Researcher: How does a nanobody grip a surface where small hydrocarbon side chains lie among aspartates and arginines? The target is a pyridoxamine 5'-phosphate oxidase family protein from Streptomyces coeruleorubidus, and both chains are numbered sequentially, without antibody numbering.

Target: MSPAPVELPAATRVFLTRPHTATFTTLRSDGTPHVTPVRFTFDSTTALARVTTRAAARKARNVAAGGPAARVALCQASGFRWVTLEGRATVTDDPARLAEAVHRYTDRYRAAPPAPLDLVVIEIAVDRLLSLNL

Starting nanobody: EVQLVESGGGLVQPGGSLRLSCVGSGRDVNRMVAGWYRQAPGQEPEFLARIGLFGLTKYADSVKGRFTISRDLAKSTVYLQMDYLKPEDTAVYYCNALAVVAGINAWGQGTQVTVSS

Folding the sequences together gives this model.
């Protein structure tokens, strides 16, 4: 079953397509939060957000350990405007999904992401969007 | 640069077992997706097995249940355990390590496996 595209107001769409960092929240095995700044991309046609990182990174390990139910959040804030994307996450080293993540990153940020040997992508099936002043 | 060296091939009777080893230079192989392929004379290379950075394995249908991929990070080594070998398993077996975004696709020299009476 394919998810339906996410309809975004025009201001929100522009906000999410301009280069910008976001905070990314994952949960450790003891339930405590881990929060770091990341670059991400969001595809409203598939409702999928993407974060590239190292397999060894805490955020990747938190998602891997959380299994299919791992919930995460991305919050992009600029001044008084913000958007939070929430959803379930998986992490993959699949070559085709990595290539897509790199392509989308390059489109948004006008530069390739760092590409360590153990590059992986965290894929977030977004099921909740919160925003203010957009 | 990652260099890979396979070993453990040889002659075995049908129904027998072999364990192939693939030793990587340094620890960089531990940060890469590793796999095994084989090629028989006159045939296209065939994917057999892959092990990812989080330990997730994938197998070709032709070997599922008979072959097992594993890795030992302390030894920078990837293994292929091959059980219930058949004459059609006769081929040169290749180890592969892949970091596609970094542009690294390393192959070993291959090791011959012959299954014959």

Modeller: It has to bury the greasy patches without stranding the charges. All structures and binding changes here are computed, not measured. Each mutant carries one swap in the binder and is compared with the template, the best design so far.

Researcher: Does F54→W, in CDR2, compromise predicted binding?

Modeller: Yes, it does. F54 rests against the target's A55, A64, V91 and V120, whereas the tryptophan mutant has no reliable placement. The double ring may be too bulky for that hydrophobic patch.

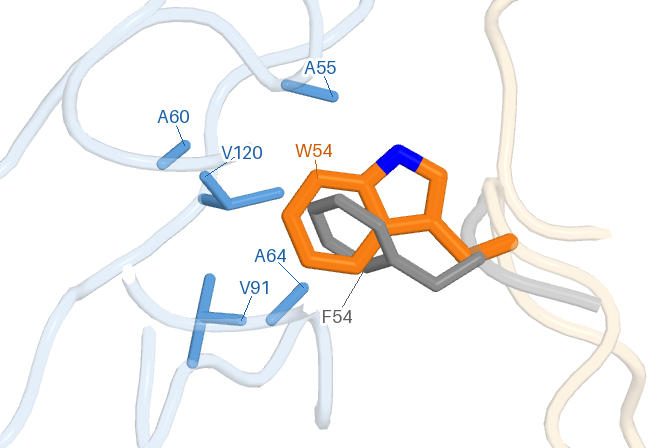
F54→W near target A55, A60, A64, V91 and V120, with the old side chain gray, the new one orange and target residues blue. Here and below, any dashes link polar atoms that lie close in one sampled model; the text goes by what most predictions agree on, which may be fewer bonds.

Researcher: Is the neighbouring L53→F mutant predicted to bind more strongly?

Modeller: Yes, far more strongly. Phenylalanine keeps leucine's contacts with target A55, D93 and D118 and its backbone hydrogen bond to D93, and also reaches V120, probably filling the space better. Binder R50 gains a salt bridge to target D94, and binder F54 trades V120 for A60 and R61. Despite losing binder R31's salt bridge to D118 and binder V101's contact with target L98, this becomes the template.

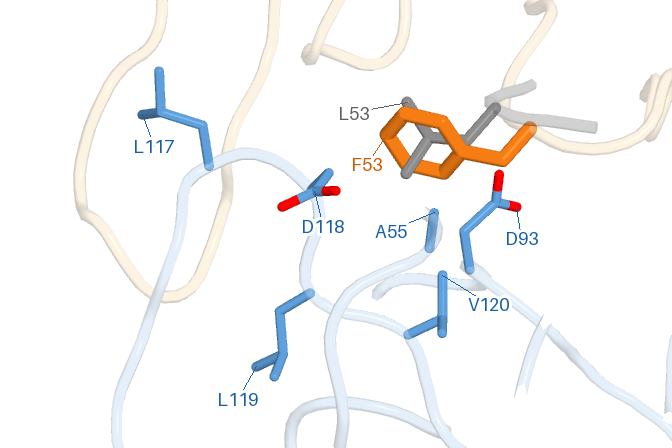
L53→F amid target A55, D93, L117, D118, L119 and V120.

Researcher: Would A99→L, in CDR3, be a step backward?

Modeller: Yes, predicted binding worsens sharply. Alanine sits against target L117, and with leucine no dependable complex emerges. There may be room for little more than a methyl group.

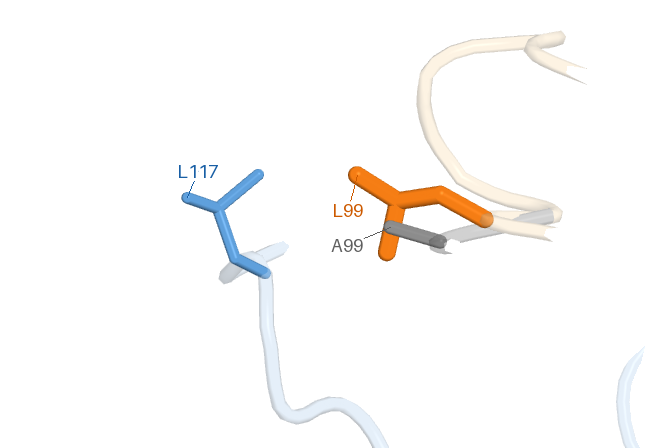
A99→L beside target L117.

Researcher: Summarise the binding consequence of R50→F in CDR2.

Modeller: Greatly reduced binding is predicted. Arginine pairs with target D94 and lies against P95, while the mutant's position is uncertain. A phenyl ring could cover proline, but offers the aspartate no opposite charge.

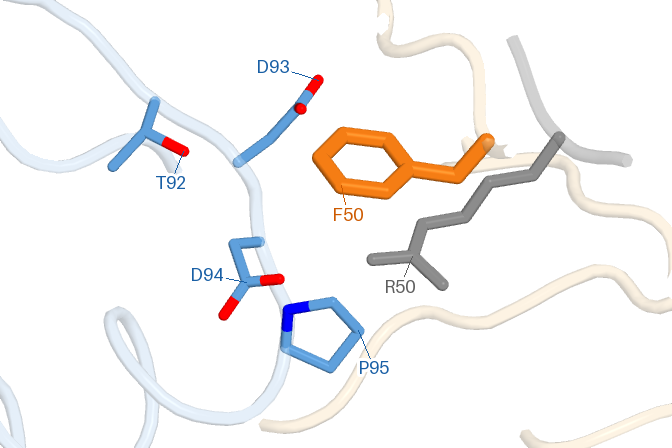
R50→F near target T92, D93, D94 and P95.

Researcher: How does F54→L stack up against the template?

Modeller: Far behind it in the predictions, with no settled binding mode. The ring spans target A55, A60, R61, A64 and V91, and a shorter, branched side chain probably cannot cover that area.

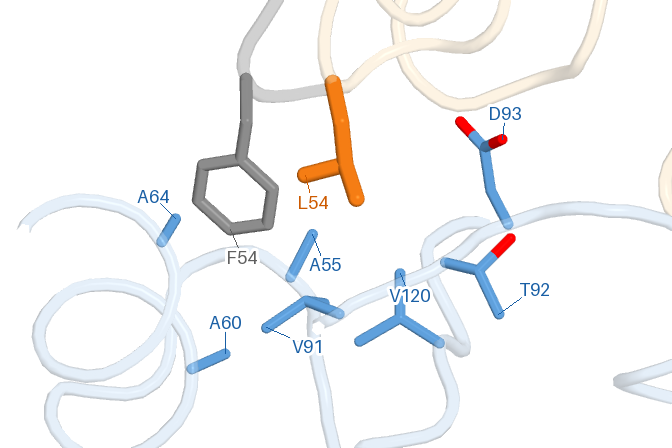
F54→L near target A55, A60, A64, V91, T92, D93 and V120.

Researcher: Does F53→R compromise predicted binding?

Modeller: Yes, severely, and the mutant cannot be placed with confidence. Target D93 and D118 might seem to invite a positive charge, but phenylalanine also touches A55 and V120. I infer that this space favors a nonpolar ring despite its acidic neighbours.

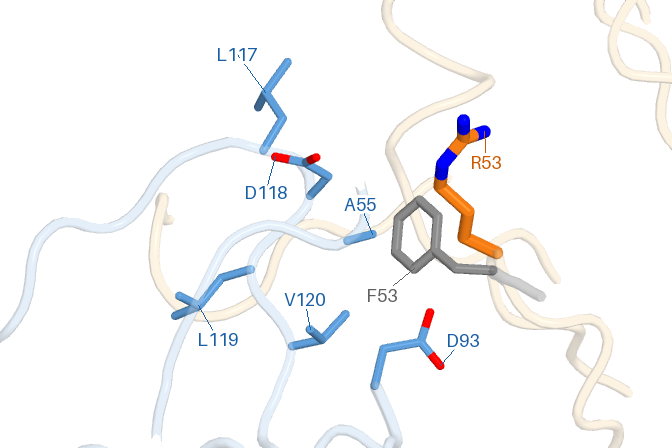
F53→R amid target A55, D93, L117, D118, L119 and V120.

Researcher: Is the F54→Y mutant expected to bind more strongly?

Modeller: Yes, it appears to. Tyrosine keeps target A55, A64 and V91, gives up close contact with A60 and R61, and adds a hydrogen bond to the backbone of A55. A ring of similar size with a polar anchor plausibly explains the gain. Y54 joins F53 in the template.

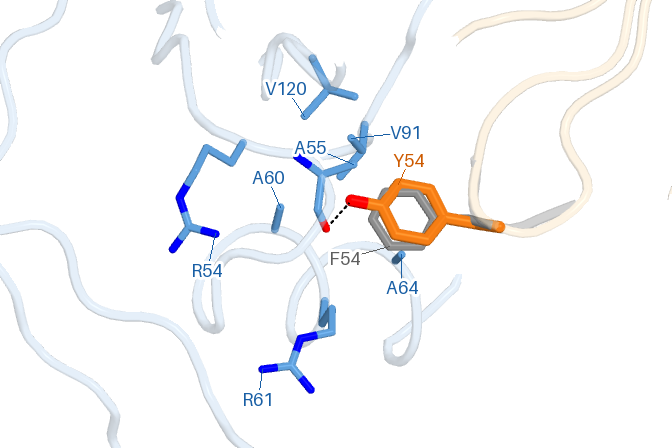
F54→Y among target R54, A55, A60, R61, A64, V91 and V120.

Researcher: Would L56→E, also in CDR2, set the binder back?

Modeller: Yes, a long way, as modelled. Leucine only grazes target V91, T92 and D93, yet glutamate leaves no trustworthy pose. Its negative charge may be repelled by D93.

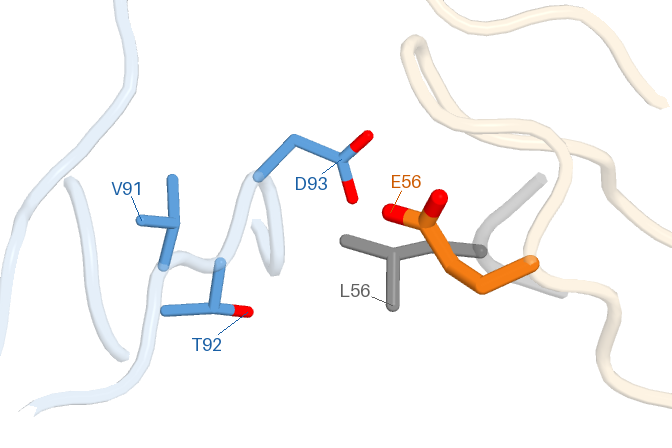
L56→E near target V91, T92 and D93.

Researcher: What is the binding consequence of F53→Y?

Modeller: Reduced binding, by prediction. Tyrosine retains target A55, D118 and the backbone hydrogen bond to D93, but no longer packs against D93 or V120. Binder R31 now leans on D118 but loses its backbone hydrogen bond there. The hydroxyl gains no hydrogen bond here and may push the ring out of place.

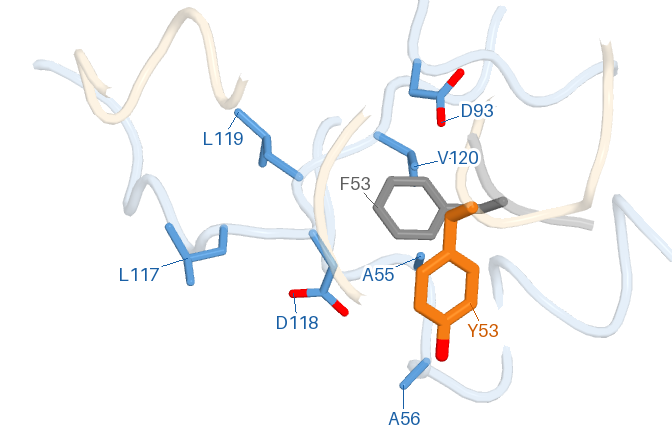
F53→Y amid target A55, A56, D93, L117, D118, L119 and V120.

Researcher: How does G52→A compare with the template?

Modeller: It is predicted to fall far behind, without a convincing pose. This CDR2 glycine just brushes target D93, so its contacts explain little. A methyl might crowd D93, or the loop may need a backbone shape that glycine adopts more easily.

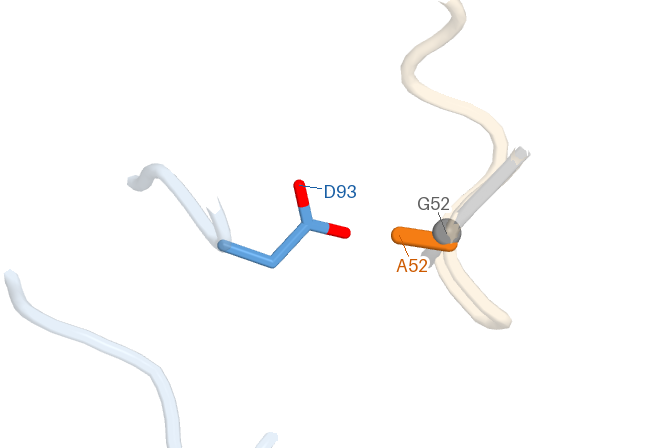
G52→A beside target D93, with the mutant laid onto the earlier design's pose.

Researcher: Does D28→E, in CDR1, compromise predicted binding?

Modeller: No, it roughly matches the template. Both acids touch target L117, and the extra methylene seems to add nothing. D28 stays.

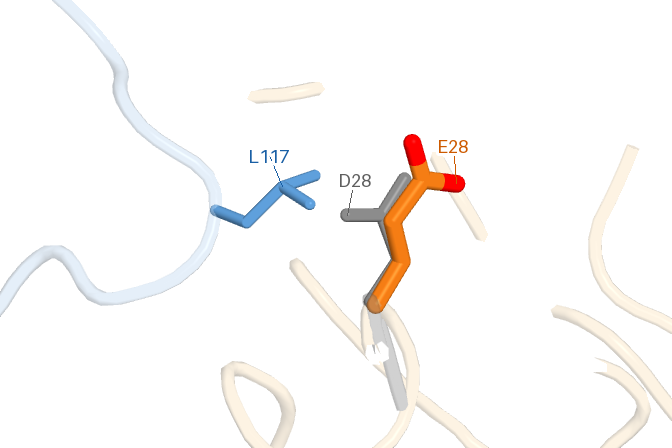
D28→E beside target L117.

Researcher: Is the R50→I mutant predicted to bind more strongly?

Modeller: No, much more weakly, and its placement is unresolved. Like phenylalanine, isoleucine might suit target P95 but cannot pair with D94. Two different hydrophobic replacements now point to the value of that salt bridge.

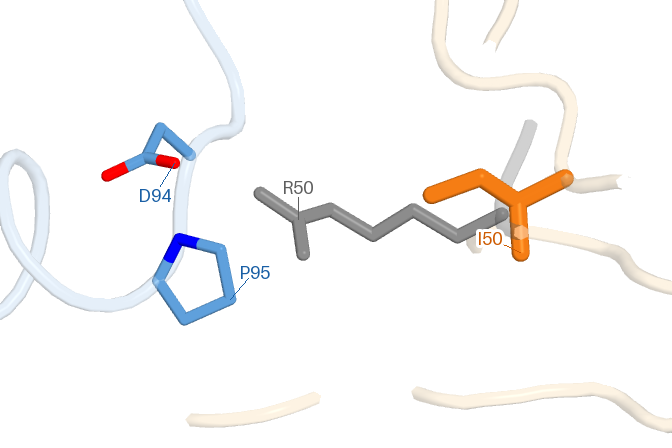
R50→I near target D94 and P95.

Researcher: Would A102→M, in CDR3, be a step backward?

Modeller: Yes, a large one in the predictions. Alanine skims target A115, P116 and L117, and methionine yields no credible complex. Light contact need not mean spare room, and the longer chain may crowd that target loop.

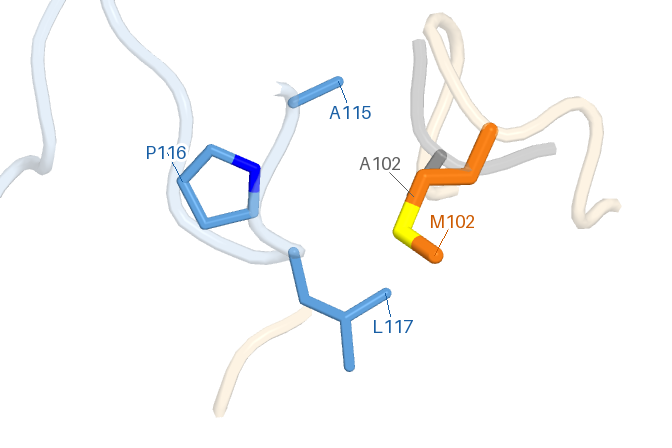
A102→M near target A115, P116 and L117.

Researcher: Sum up the effect of Y54→V.

Modeller: Much weaker predicted binding, with no dependable pose. Valine lacks both the ring that covers target A55, A64 and V91 and the hydroxyl available to the A55 backbone. It is probably too short for this patch.

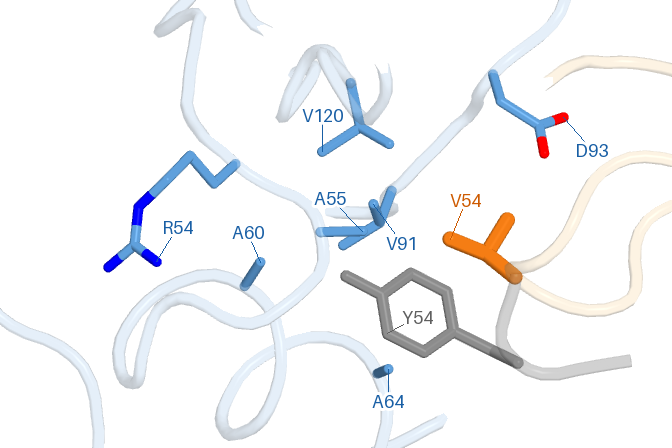
Y54→V near target R54, A55, A60, A64, V91, D93 and V120.

Researcher: How does V33→L, in CDR1, stack up?

Modeller: Ahead of the template, as predicted. Valine touches target D93, while leucine also reaches P95, whose hydrocarbon ring likely suits it. Binder L56 now settles against D93, and target L98 contacts binder V101 instead of V100. L33 is carried forward.

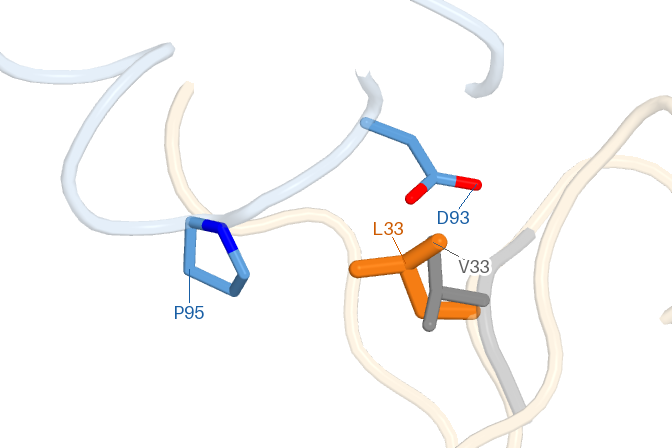
V33→L beside target D93 and P95.

Researcher: Does Y54→L compromise predicted binding in this template?

Modeller: Yes, badly, and again leucine gives no reliable pose. Tyrosine here contacts target A55, R61, A64 and V91 and hydrogen-bonds to the A55 backbone. Since leucine also falls far short of phenylalanine, the missing ring probably matters as well as the hydroxyl.

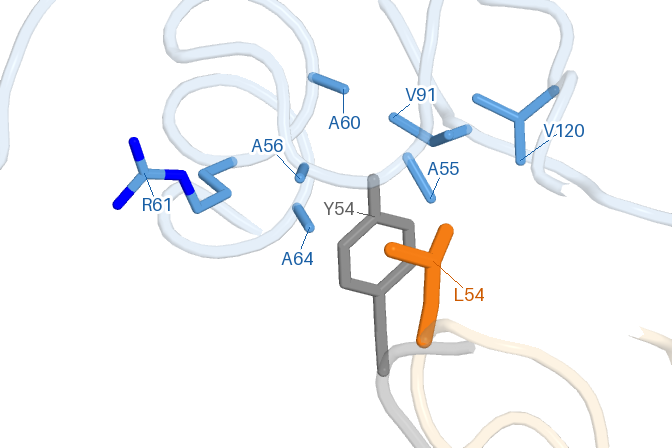
Y54→L near target A55, A56, A60, R61, A64, V91 and V120.

Researcher: Is the reversion F53→L expected to bind more strongly?

Modeller: No, far more weakly. Leucine keeps target A55, D93, D118 and the backbone hydrogen bond, but loses V120, and binder L56 slips off D93. The ring's reach seems to matter even with L33 and Y54 present.

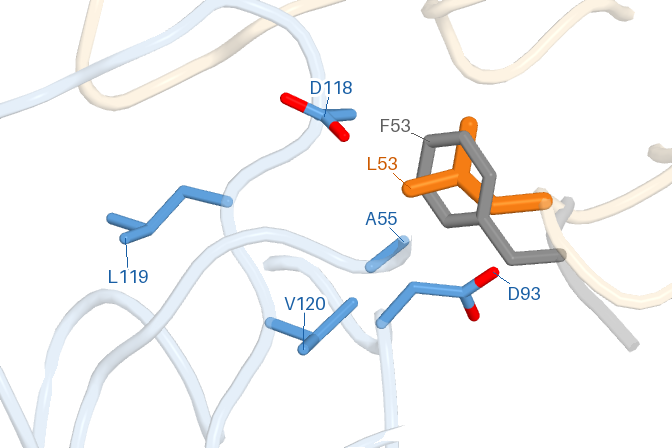
F53→L amid target A55, D93, D118, L119 and V120.

Researcher: Which design comes out best overall?

Modeller: The one combining L53→F, F54→Y and V33→L. Its interface is modelled with confidence, and it is predicted to bind far better than the starting nanobody.

Final design: EVQLVESGGGLVQPGGSLRLSCVGSGRDVNRMLAGWYRQAPGQEPEFLARIGFYGLTKYADSVKGRFTISRDLAKSTVYLQMDYLKPEDTAVYYCNALAVVAGINAWGQGTQVTVSS

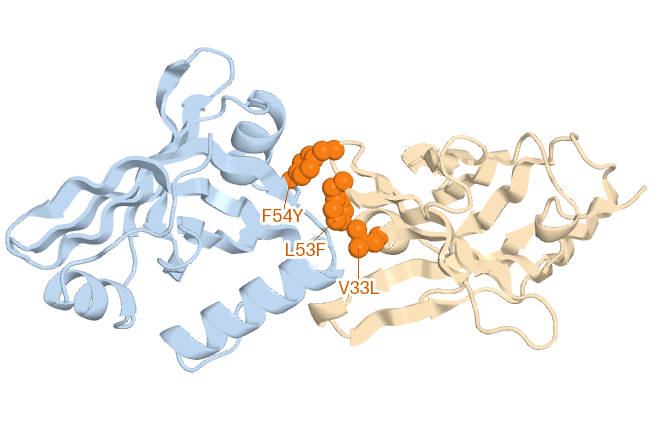
The whole final complex, with the target pale blue, the binder pale orange and side chains that differ from the start as orange spheres.

Researcher: So what does this target want from a binder?

Modeller: The predictions favor two neighbouring rings in CDR2: phenylalanine at 53, reaching target V120 between D93 and D118, and tyrosine at 54, covering A55, A64 and V91 with a hydrogen bond to the A55 backbone. They favor arginine at 50 to pair with target D94, and leucine at 33 to reach P95. Binder R31 makes a backbone hydrogen bond with target D118, and binder V101 meets target L98, V102, A115 and L119, though neither position is varied here.

They also favor keeping binder G52, A99 and A102 small, while position 28 accepts either acid. The swaps they argue against are leucine, arginine or tyrosine at 53, tryptophan or aliphatic side chains at 54, hydrophobic replacements at 50, and glutamate at 56 beside the target's D93.